# Fitting a minibinder to an HxlR-type helix-turn-helix protein

The most distinctive residue in this site is a glycine in the middle of a helix. With no side chain, it leaves the backbone exposed among leucines, isoleucines and a phenylalanine. It belongs to our target, an HTH hxlR-type domain-containing protein, and the binder is a helical miniprotein of 67 residues.

Target sequence: MKLWSANVGQPVGMCPVRGVLDKISDKWSMLLVMTLATGPKRFNQLRRDVPDISQKMLTQTLRDLQRDGMVSRQVFDTKPPSVEYRLTPLGESIILPFGHLIAWANEHLPTIDQARTEFDKAA

Starting binder: SKKELKIFSAALAKAFKLEYDRLPDSDKEDLSVMLSLIKTMAPYAETEEDKKIYEDAAKKIKKLLAQ

This is the structural model for those sequences.
């Protein structure tokens, strides 16, 4: 199944593509990417901006995003040391593509809700 | 959720702010898609700064599409 434009010219379903799709479907990863889009943030600021995330989950998700090259972590020479997280250019590049998926979902939610209602009536 | 749409709207406003000076480099198909995205996400903007960013981007895109 093709999930994006064919003008890339590569076969759909290559292994590295699945890794990116997993990030799109992961609630915390994309929430943090979108939260960081407005600028660098410290750990406690991220906790406030994404209030349902646990400290353990935030720590793990940030580490995963760093490993994937989507987020960078910067340590400043303060006392105590201060740490900021920010999007890399790669992390920034997914914002508009993900926005198109959000727009599609939001536009078609009434149709999806109606379909669910009709299905539930037939049961 | 509506809360998540507000987070997404803030992120996309920033993306349009960063792309503003590059909008003339986009072809008309890409500009049309961007305008549709603004229409969907601007209603969720919570700050006057973000509302202004969306308004300015939409205005510029419409002008470019009219050329």
């Amino acid at each position: 199944m093709k999930l994006w434009s064919a003008n890339v010219g590569q076969p759909v379903g290559m292994c590295p593509v699945r890794g990116v799709l997993d990030k799109i479907s992961d609630k915390w990863s994309m929430l943090l990417v979108m939260t960081l889009a407005t600028g660098p943030k410290r750990f406690n600021q991220l906790r406030r901006d994404v209030p349902d995330i646990s400290q353990k989950m935030l720590t793990q998700t940030l580490r995963d995003l760093q490993r994937d090259g989507m987020v960078s972590r910067q340590v400043f020479d303060t006392k105590p040391p201060s740490v900021e997280y920010r999007l890399t250019p790669l992390g920034e590049s997914i914002i508009l593509p993900f926005g198109h998926l959000i727009a599609w979902a939001n536009e078609h939610l009434p149709t999806i809700d109606q379909a669910r209602t009709e299905f539930d009536k037939a049961a | 959720s509506k809360k998540e749409l507000k987070i997404f709207s803030a992120a996309l406003a920033k993306a349009f702010k960063l792309e503003y000076d590059r909008l003339p480099d986009s072809d008309k198909e890409d500009l049309s898609v961007m305008l549709s995205l603004i229409k969907t996400m601007a209603p969720y903007a919570e700050t006057e700064e973000d509302k202004k960013i969306y308004e300015d981007a939409a205005k510029k895109i419409k002008k470019l599409l009219a050329q």

All structures and binding outcomes here come from a computer model, and none is measured.

The glycine is the target's Gly99, on a helix that also carries Ile95, Leu96, Phe98, His100 and Ile102. The binder's first helix spans this surface and a neighboring one around the target's Leu31 and Met34, while its second helix lies along the stretch from Gly99 to Asn106. Each design applies substitutions to the incumbent, the best binder so far. Substituted residues always belong to the binder, and the residues they touch belong to the target.

## Design 1: Phe16→Met and Glu19→Lys

Phe16 rests on the target's Leu96, which Glu19 only grazes. Next to the incumbent, this variant is predicted to bind about equally well, and it is not kept. Both new side chains just brush Leu96, and the binder's Lys3 leaves the target's Pro51. This edge of the interface seems to allow some variation.

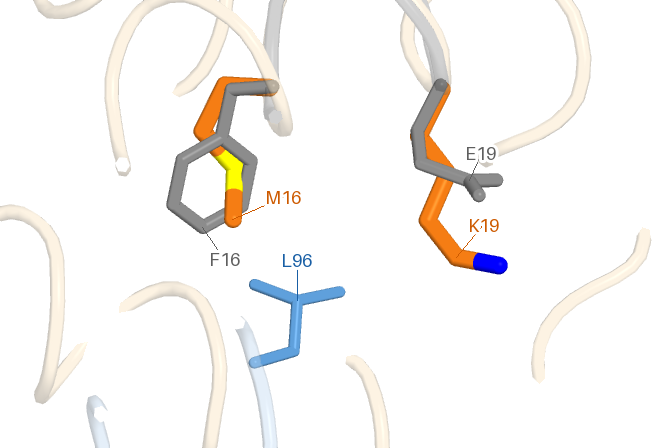
Glu19→Lys and Phe16→Met near the target's Leu96, with old side chains in gray, new ones in orange and target residues in blue. These views use one predicted model apiece and draw its polar contacts as dashes; only those that persist from model to model count as bonds in the text.

## Design 2: Glu4→Val and Ile7→Asn

Glu4 lies against the target's Leu31, and Ile7 covers Leu31, Met34 and Thr35. The predicted effect on binding is detrimental. The model cannot place the variant reliably, so there are no new contacts to read. A polar asparagine plausibly suits this greasy patch poorly, though the valine may also contribute.

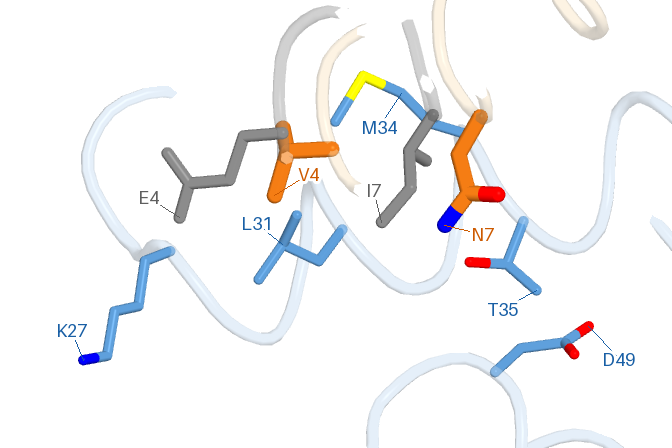
Ile7→Asn and Glu4→Val beside the target's Lys27, Leu31, Met34 and Thr35.

## Design 3: Lys3→Gly, Ala11→Asn and Met41→Phe

Lys3 touches the target's Pro51, Ala11 its Met34, and Met41 its Ile102. With these substitutions, the binder is expected to bind less strongly, and its position becomes uncertain. Glycine can loosen a helix, asparagine may crowd the alanine's space, and phenylalanine is less adaptable than methionine. Any of them could be responsible.

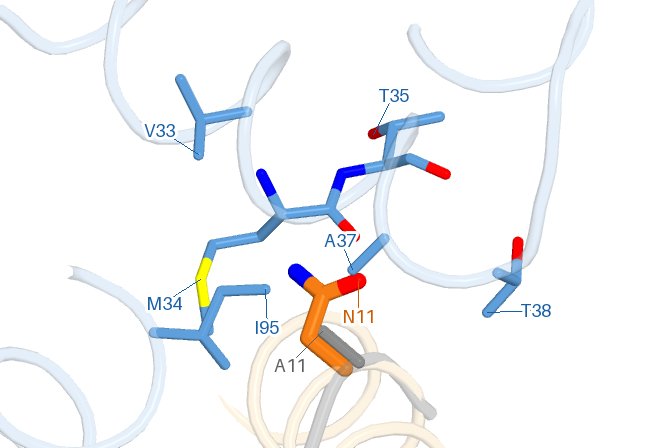
Ala11→Asn near the target's Met34, Ala37 and Ile95, with the variant laid onto the earlier design's pose.

## Design 4: Lys3→Pro and Phe16→Arg

Here the residues replaced are Lys3, against the target's Pro51, and Phe16, against Leu96. The variant is predicted to bind worse than the incumbent, with no dependable docking arrangement. Arginine brings a charge to a hydrophobic partner, and proline may alter the start of the helix, but their effects cannot be separated.

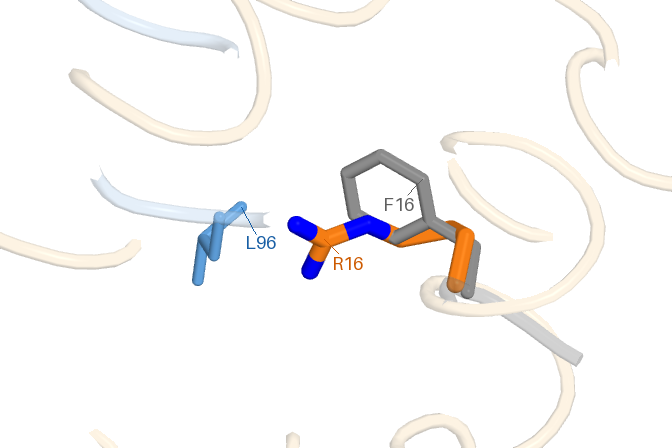
Phe16→Arg beside the target's Leu96.

## Design 5: Phe16→His and Leu37→Pro

Phe16 meets the target's Leu96, and Leu37 lies over Gly99 and His100. The computed effect is unfavorable, and again the model settles on no clear complex. Proline lacks the backbone NH needed for helical hydrogen bonding, so it may distort the second helix. Histidine also makes position 16 more polar.

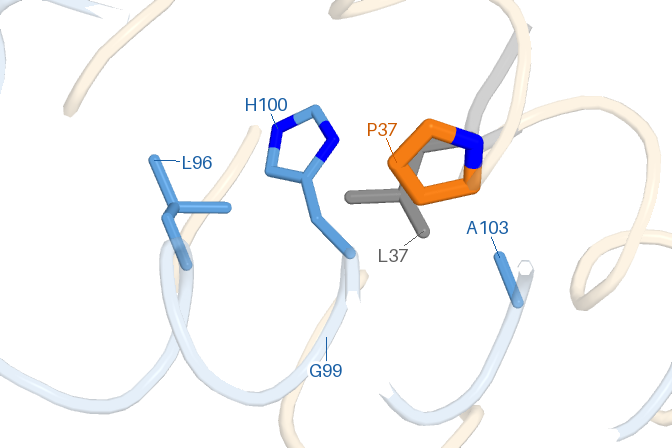
Leu37→Pro near the target's Gly99, His100 and Ala103.

## Design 6: Lys2→Glu and Ala11→Ser

Lys2 has no lasting contact with the target, whereas Ala11 sits against its Met34. Edited this way, the binder is expected to bind less strongly, and it cannot be positioned with confidence. Serine is the likelier cause, since even a small hydroxyl is costly to bury without a partner. The charge reversal at position 2 cannot be excluded.

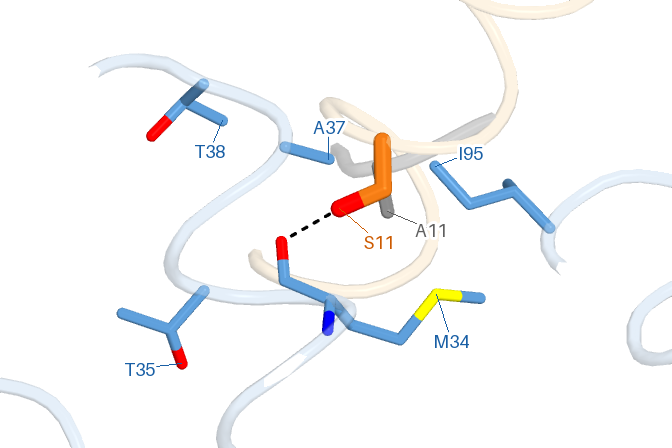
Ala11→Ser among the target's Met34, Ala37 and Ile95.

## Design 7: Leu12→Phe and Lys14→Arg

Leu12 contacts the target's Ile95, Leu96 and Gly99, while Lys14 skims Ala37 and Thr38. Next to the incumbent, this variant is predicted to bind better, and both substitutions are carried forward.

Phe12 keeps Ile95 and Gly99, gives up Leu96, and reaches Met34 and Ile102. Arg14 only grazes Ala37. Elsewhere, the binder's Phe8 stops packing against Leu31, as does its Thr40 against Asn106. The ring probably fills the space above the glycine and bridges the two target helices, although it is not tested alone.

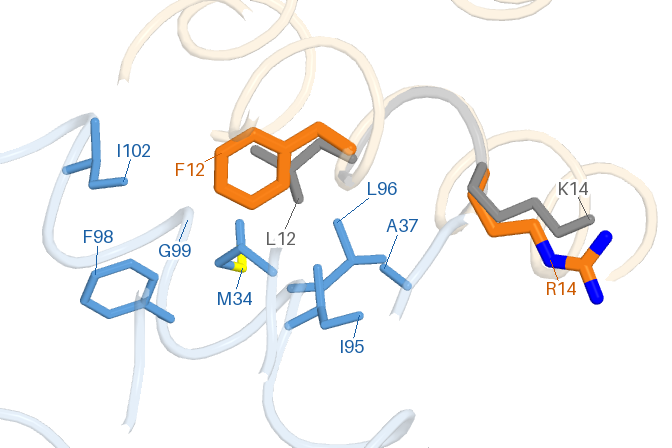
Leu12→Phe and Lys14→Arg with the target's Met34, Ala37, Ile95, Gly99 and Ile102.

## Design 8: Phe16→Met and Glu19→Val

In the new incumbent, both Phe16 and Glu19 lean on the target's Leu96. The predicted effect of replacing them is detrimental. Met16 makes only glancing contact, Val19 still meets Leu96, and the binder's Thr40 packs against Asn106 again. These contacts do not explain the loss well. Met16 was tolerated in design 1, so valine's low helix propensity or the changed background may matter.

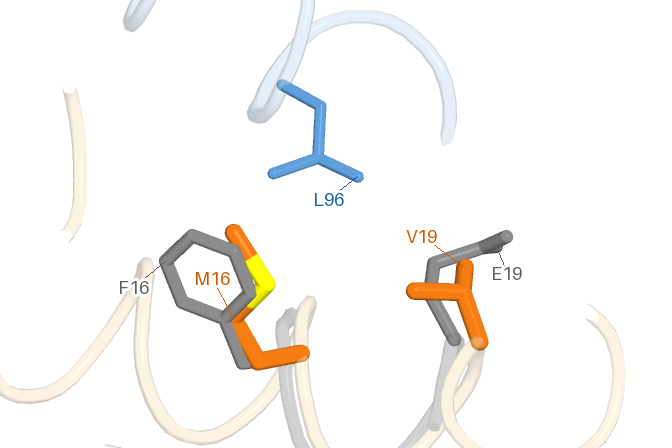
Glu19→Val and Phe16→Met beside the target's Leu96.

## Design 9: Phe12→Tyr and Thr40→Ile

Phe12 sits among the target's Met34, Ile95, Gly99 and Ile102, and Thr40 hydrogen-bonds to Asn106. With these substitutions, the binder is expected to bind more strongly, and it becomes the incumbent.

Tyr12 keeps the ring's contacts, adds Leu96, and hydrogen-bonds to the backbone at Ile95 and Gly99. Ile40 trades the threonine's hydrogen bond for packing against Ile102 and Asn106. The binder's Leu37 also reaches Ile102, while its Ala15 loses touch with Ile95. Both changes make chemical sense: exposed backbone offers partners for a hydroxyl, and Ile102 offers a nonpolar surface. The credit cannot be divided.

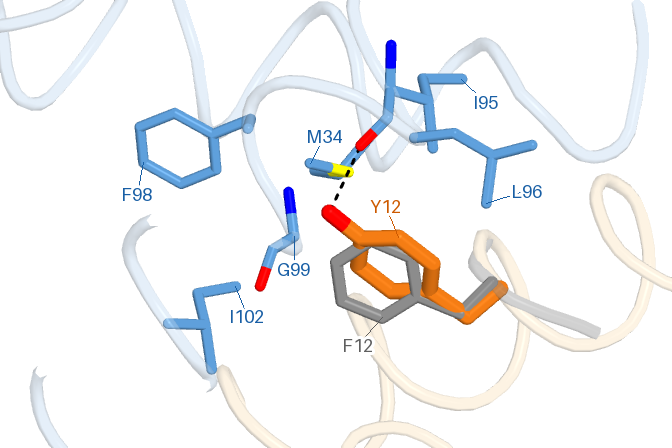
Phe12→Tyr among the target's Met34, Ile95, Leu96, Gly99 and Ile102.

## Design 10: Leu18→Lys, Ser26→Val and Asp30→His

Leu18 brushes the target's Glu92, Asp30 brushes His100, and Ser26 sits in a loop with no consistent partner. The variant is predicted to bind about as well as the incumbent, which stays. Lys18 forms a salt bridge with Glu92, His30 settles against His100, and Val26 remains unengaged. New contacts at the rim may earn little because water competes for them.

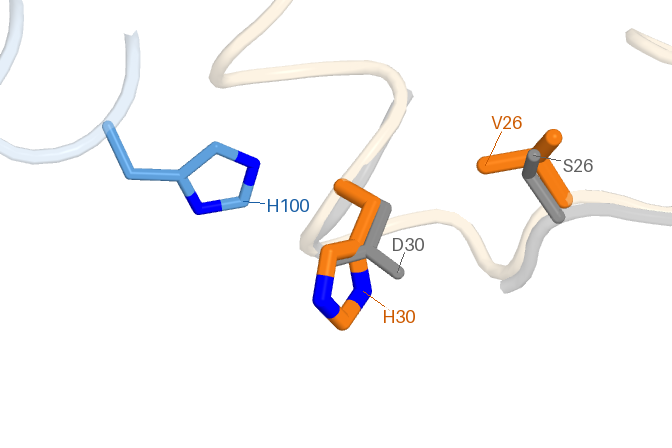
Asp30→His and Ser26→Val, shown with the target's His100.

## Design 11: Ala11→Arg and Ser36→Asn

Ala11 is tucked against the target's Met34, and Ser36 just reaches Ala103. The computed effect is strongly detrimental, leaving no trustworthy bound structure. Arginine is probably too large and too charged for the alanine's place. Asparagine, serine and arginine at position 11 have now each accompanied a loss, always alongside other substitutions, which suggests a snug, nonpolar spot.

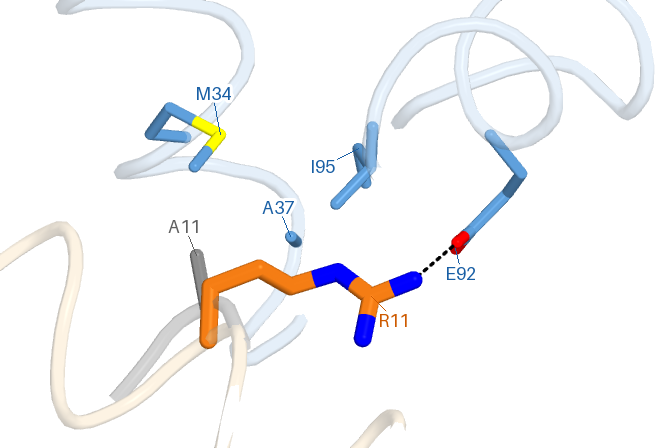
Ala11→Arg near the target's Met34, Ala37, Glu92 and Ile95.

## Design 12: Glu4→Gly and Phe8→Gln

Glu4 touches the target's Leu31, and Phe8 nestles among Leu31, Met34, Phe98 and Ile102. Edited this way, the binder is expected to bind less strongly. Gly4 has no stable contact, and Gln8 retains only Met34. A polar amide in this hydrophobic cluster is a plausible cost, as is a flexible glycine in the helix.

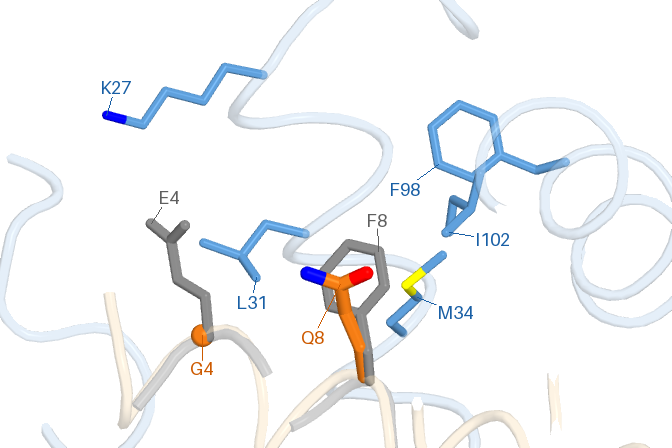
Phe8→Gln and Glu4→Gly with the target's Lys27, Leu31, Met34, Phe98 and Ile102.

## Design 13: Phe8→Gln, Phe16→Tyr and Leu37→Arg

Phe8 occupies that same cluster, Phe16 now only skims the target's Leu96, and Leu37 covers Gly99 and Ile102. Next to the incumbent, this variant is predicted to bind far worse.

Gln8 touches only Ile102, Tyr16 rests on Leu96, and Arg37 lies against Ala103 and Trp104. The binder's Tyr12 loses Met34 and its hydrogen bond to Ile95, bonding to His100 instead. Polar side chains at positions 8 and 37 seem to unsettle the core of the interface.

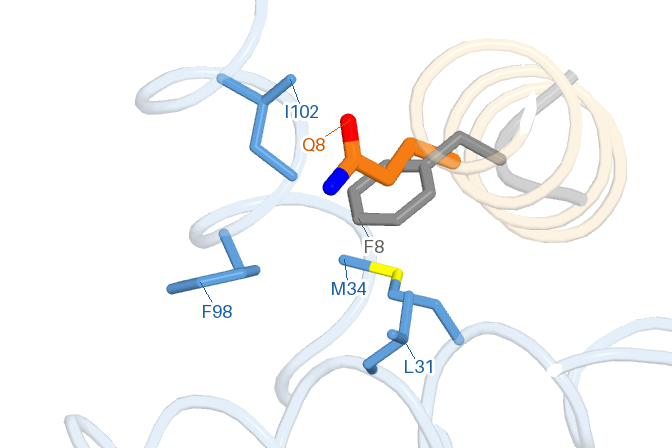
Phe8→Gln among the target's Leu31, Met34, Phe98 and Ile102.

## Design 14: Phe8→Leu and Arg14→Asn

Phe8 meets the target's Leu31, Met34, Phe98 and Ile102, while Arg14 grazes Ala37. The predicted effect is about neutral, so the incumbent stands. Leu8 keeps only Met34, and Asn14 hydrogen-bonds to the backbone of Ala37.

Leucine sheds the same contacts as glutamine did in design 12, so lost contacts alone do not explain that result. Nonpolar character may matter more than the ring, or the new hydrogen bond may offset a loss.

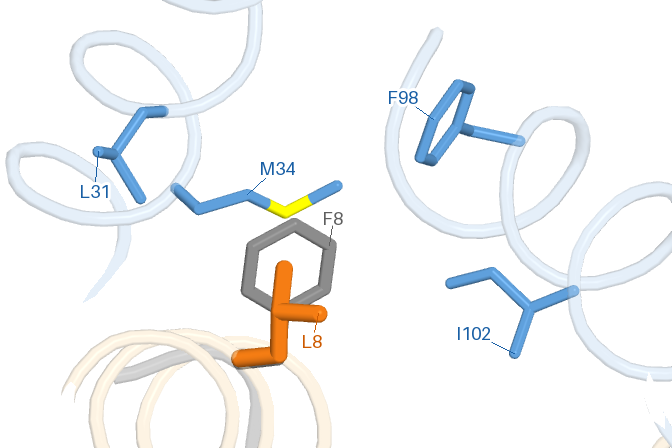
Phe8→Leu among the target's Leu31, Met34, Phe98 and Ile102.

## Design 15: Tyr12→Leu and Val33→Pro

Tyr12 reaches from the target's Met34 to Ile102 and bonds to the backbone at Ile95 and Gly99, and Val33 lies on His100. With these substitutions, the binder is expected to bind much less strongly.

Leu12 touches Ile95, Leu96 and Gly99 without hydrogen bonds, and Pro33 hardly reaches His100. The binder's Leu37 and Met41 both lose Ile102. This fits an anchoring role for tyrosine, but proline may also disturb the second helix.

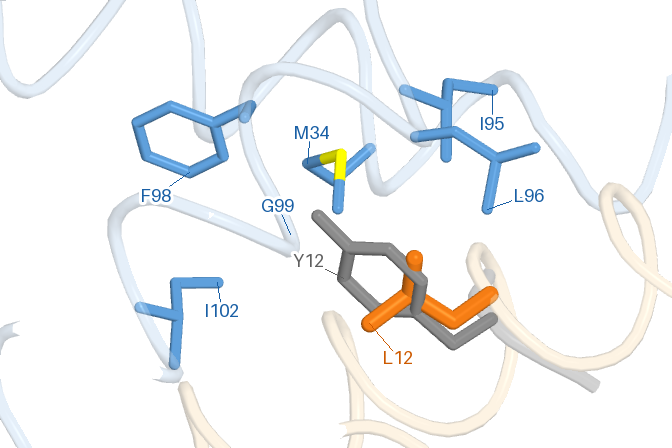
Tyr12→Leu with the target's Met34, Ile95, Leu96, Gly99 and Ile102.

## Design 16: Ile7→Leu and Ala10→Gly

Ile7 covers the target's Leu31, Met34 and Thr35, and Ala10 lightly touches Thr38. The variant is predicted to bind worse than the incumbent. Leu7 only skims Met34, Thr35 and Asp49, while Gly10 stays near Thr38. Leucine is as greasy as isoleucine but branches farther from the backbone, so shape may count here. Glycine may also weaken the helix.

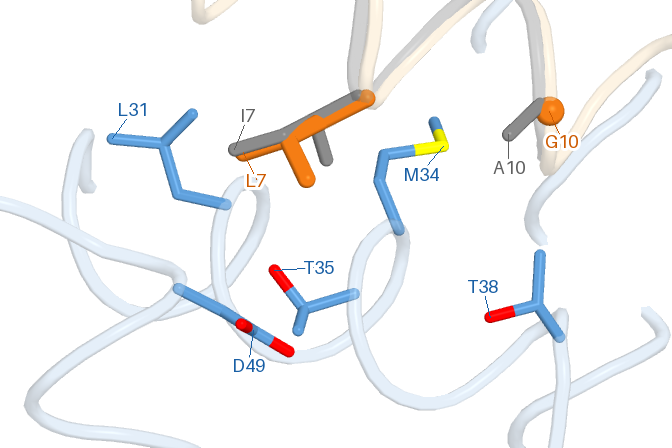
Ile7→Leu and Ala10→Gly beside the target's Leu31, Met34, Thr35, Thr38 and Asp49.

## Design 17: Lys3→Glu, Glu19→Gln and Ile40→Thr

Lys3 contacts the target's Pro51, Glu19 its Leu96, and Ile40 its Ile102 and Asn106. The computed effect is strongly detrimental. Glu3 disengages, Gln19 keeps Leu96, and Thr40 recovers its hydrogen bond to Asn106 but leaves Ile102. As in design 9, nonpolar packing at position 40 may be worth more than that bond. The acid at position 3 could also be costly, given the target's nearby Asp49.

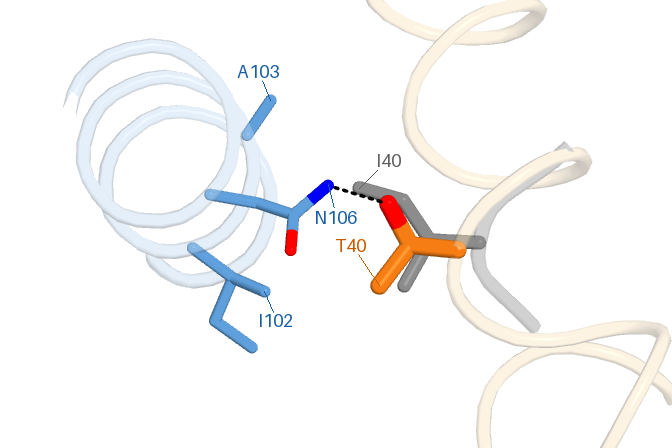
Ile40→Thr near the target's Ile102, Ala103 and Asn106.

## Design 18: Val33→Trp and Leu37→Asn

Val33 rests against the target's His100, and Leu37 against Gly99 and Ile102. Edited this way, the binder is expected to bind far less strongly. Trp33 stays on His100, while Asn37 hydrogen-bonds to it and touches Ala103. The binder's Tyr12 again loses Met34 and its bond to Ile95 in favor of His100. Design 13 shows the same shift, suggesting that Leu37 helps hold the tyrosine in place, though tryptophan's bulk may contribute here.

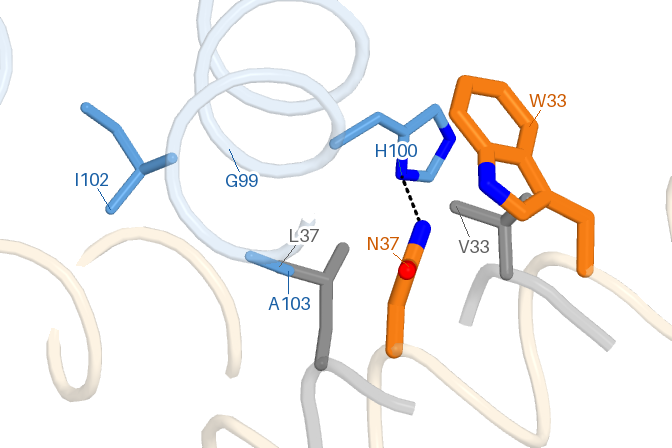
Leu37→Asn and Val33→Trp with the target's Gly99, His100, Ile102 and Ala103.

## Design 19: Lys3→Arg, Ala15→Ile and Leu18→Lys

Lys3 touches the target's Pro51, Ala15 meets Leu96, and Leu18 brushes Glu92. Next to the incumbent, this variant is predicted to bind better, and all three substitutions are kept.

Arg3 stays on Pro51, Ile15 presses against Glu92 and Ile95, and Lys18 lies along Glu92 and forms a salt bridge with it. The binder's Tyr12 and Glu19 lose Leu96. That salt bridge brought no net gain in design 10, so the added bulk of Ile15 is a plausible contributor, but none of the three is isolated.

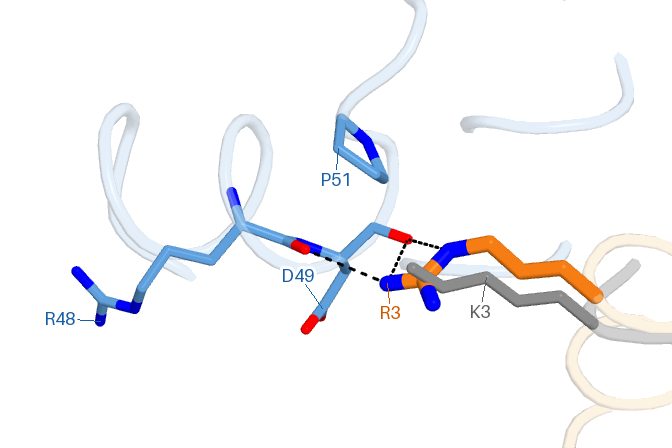
Lys3→Arg near the target's Arg48, Asp49 and Pro51.

## The final binder

Design 19 is the best overall. It has a confidently modelled interface and is predicted to bind far better than the start, from which it differs by Lys3→Arg, Leu12→Tyr, Lys14→Arg, Ala15→Ile, Leu18→Lys and Thr40→Ile.

Final binder: SKRELKIFSAAYARIFKKEYDRLPDSDKEDLSVMLSLIKIMAPYAETEEDKKIYEDAAKKIKKLLAQ

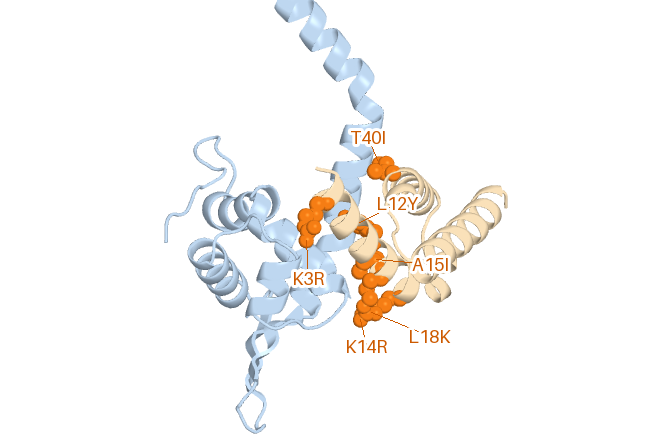
The final complex, with the target in pale blue, the binder in pale orange and side chains that differ from the start as orange spheres.

## What this target wants from a binder

The predictions favor an aromatic residue at binder position 12, with tyrosine able both to bridge the target's Met34 and Ile102 and to bond to the backbone at Ile95 and Gly99. Around it they favor nonpolar side chains: isoleucine at 7, phenylalanine or perhaps leucine at 8, a small alanine at 11, and isoleucine at 15. On the second helix, the binder's Leu37, Ile40 and Met41 converge on the target's Ile102, while its Val33 covers His100 and its own Met34 covers Leu96.

Charges fit at the rim, where the binder's Glu4 pairs with the target's Lys27, its Lys18 pairs with Glu92, and its Arg3 lies on Pro51. The predictions disfavor polar replacements at positions 7, 8, 11, 37 and 40, even those that form a hydrogen bond, and they disfavor introducing proline or glycine into the helices. Because every design combines substitutions, these preferences are inferences from recurring patterns.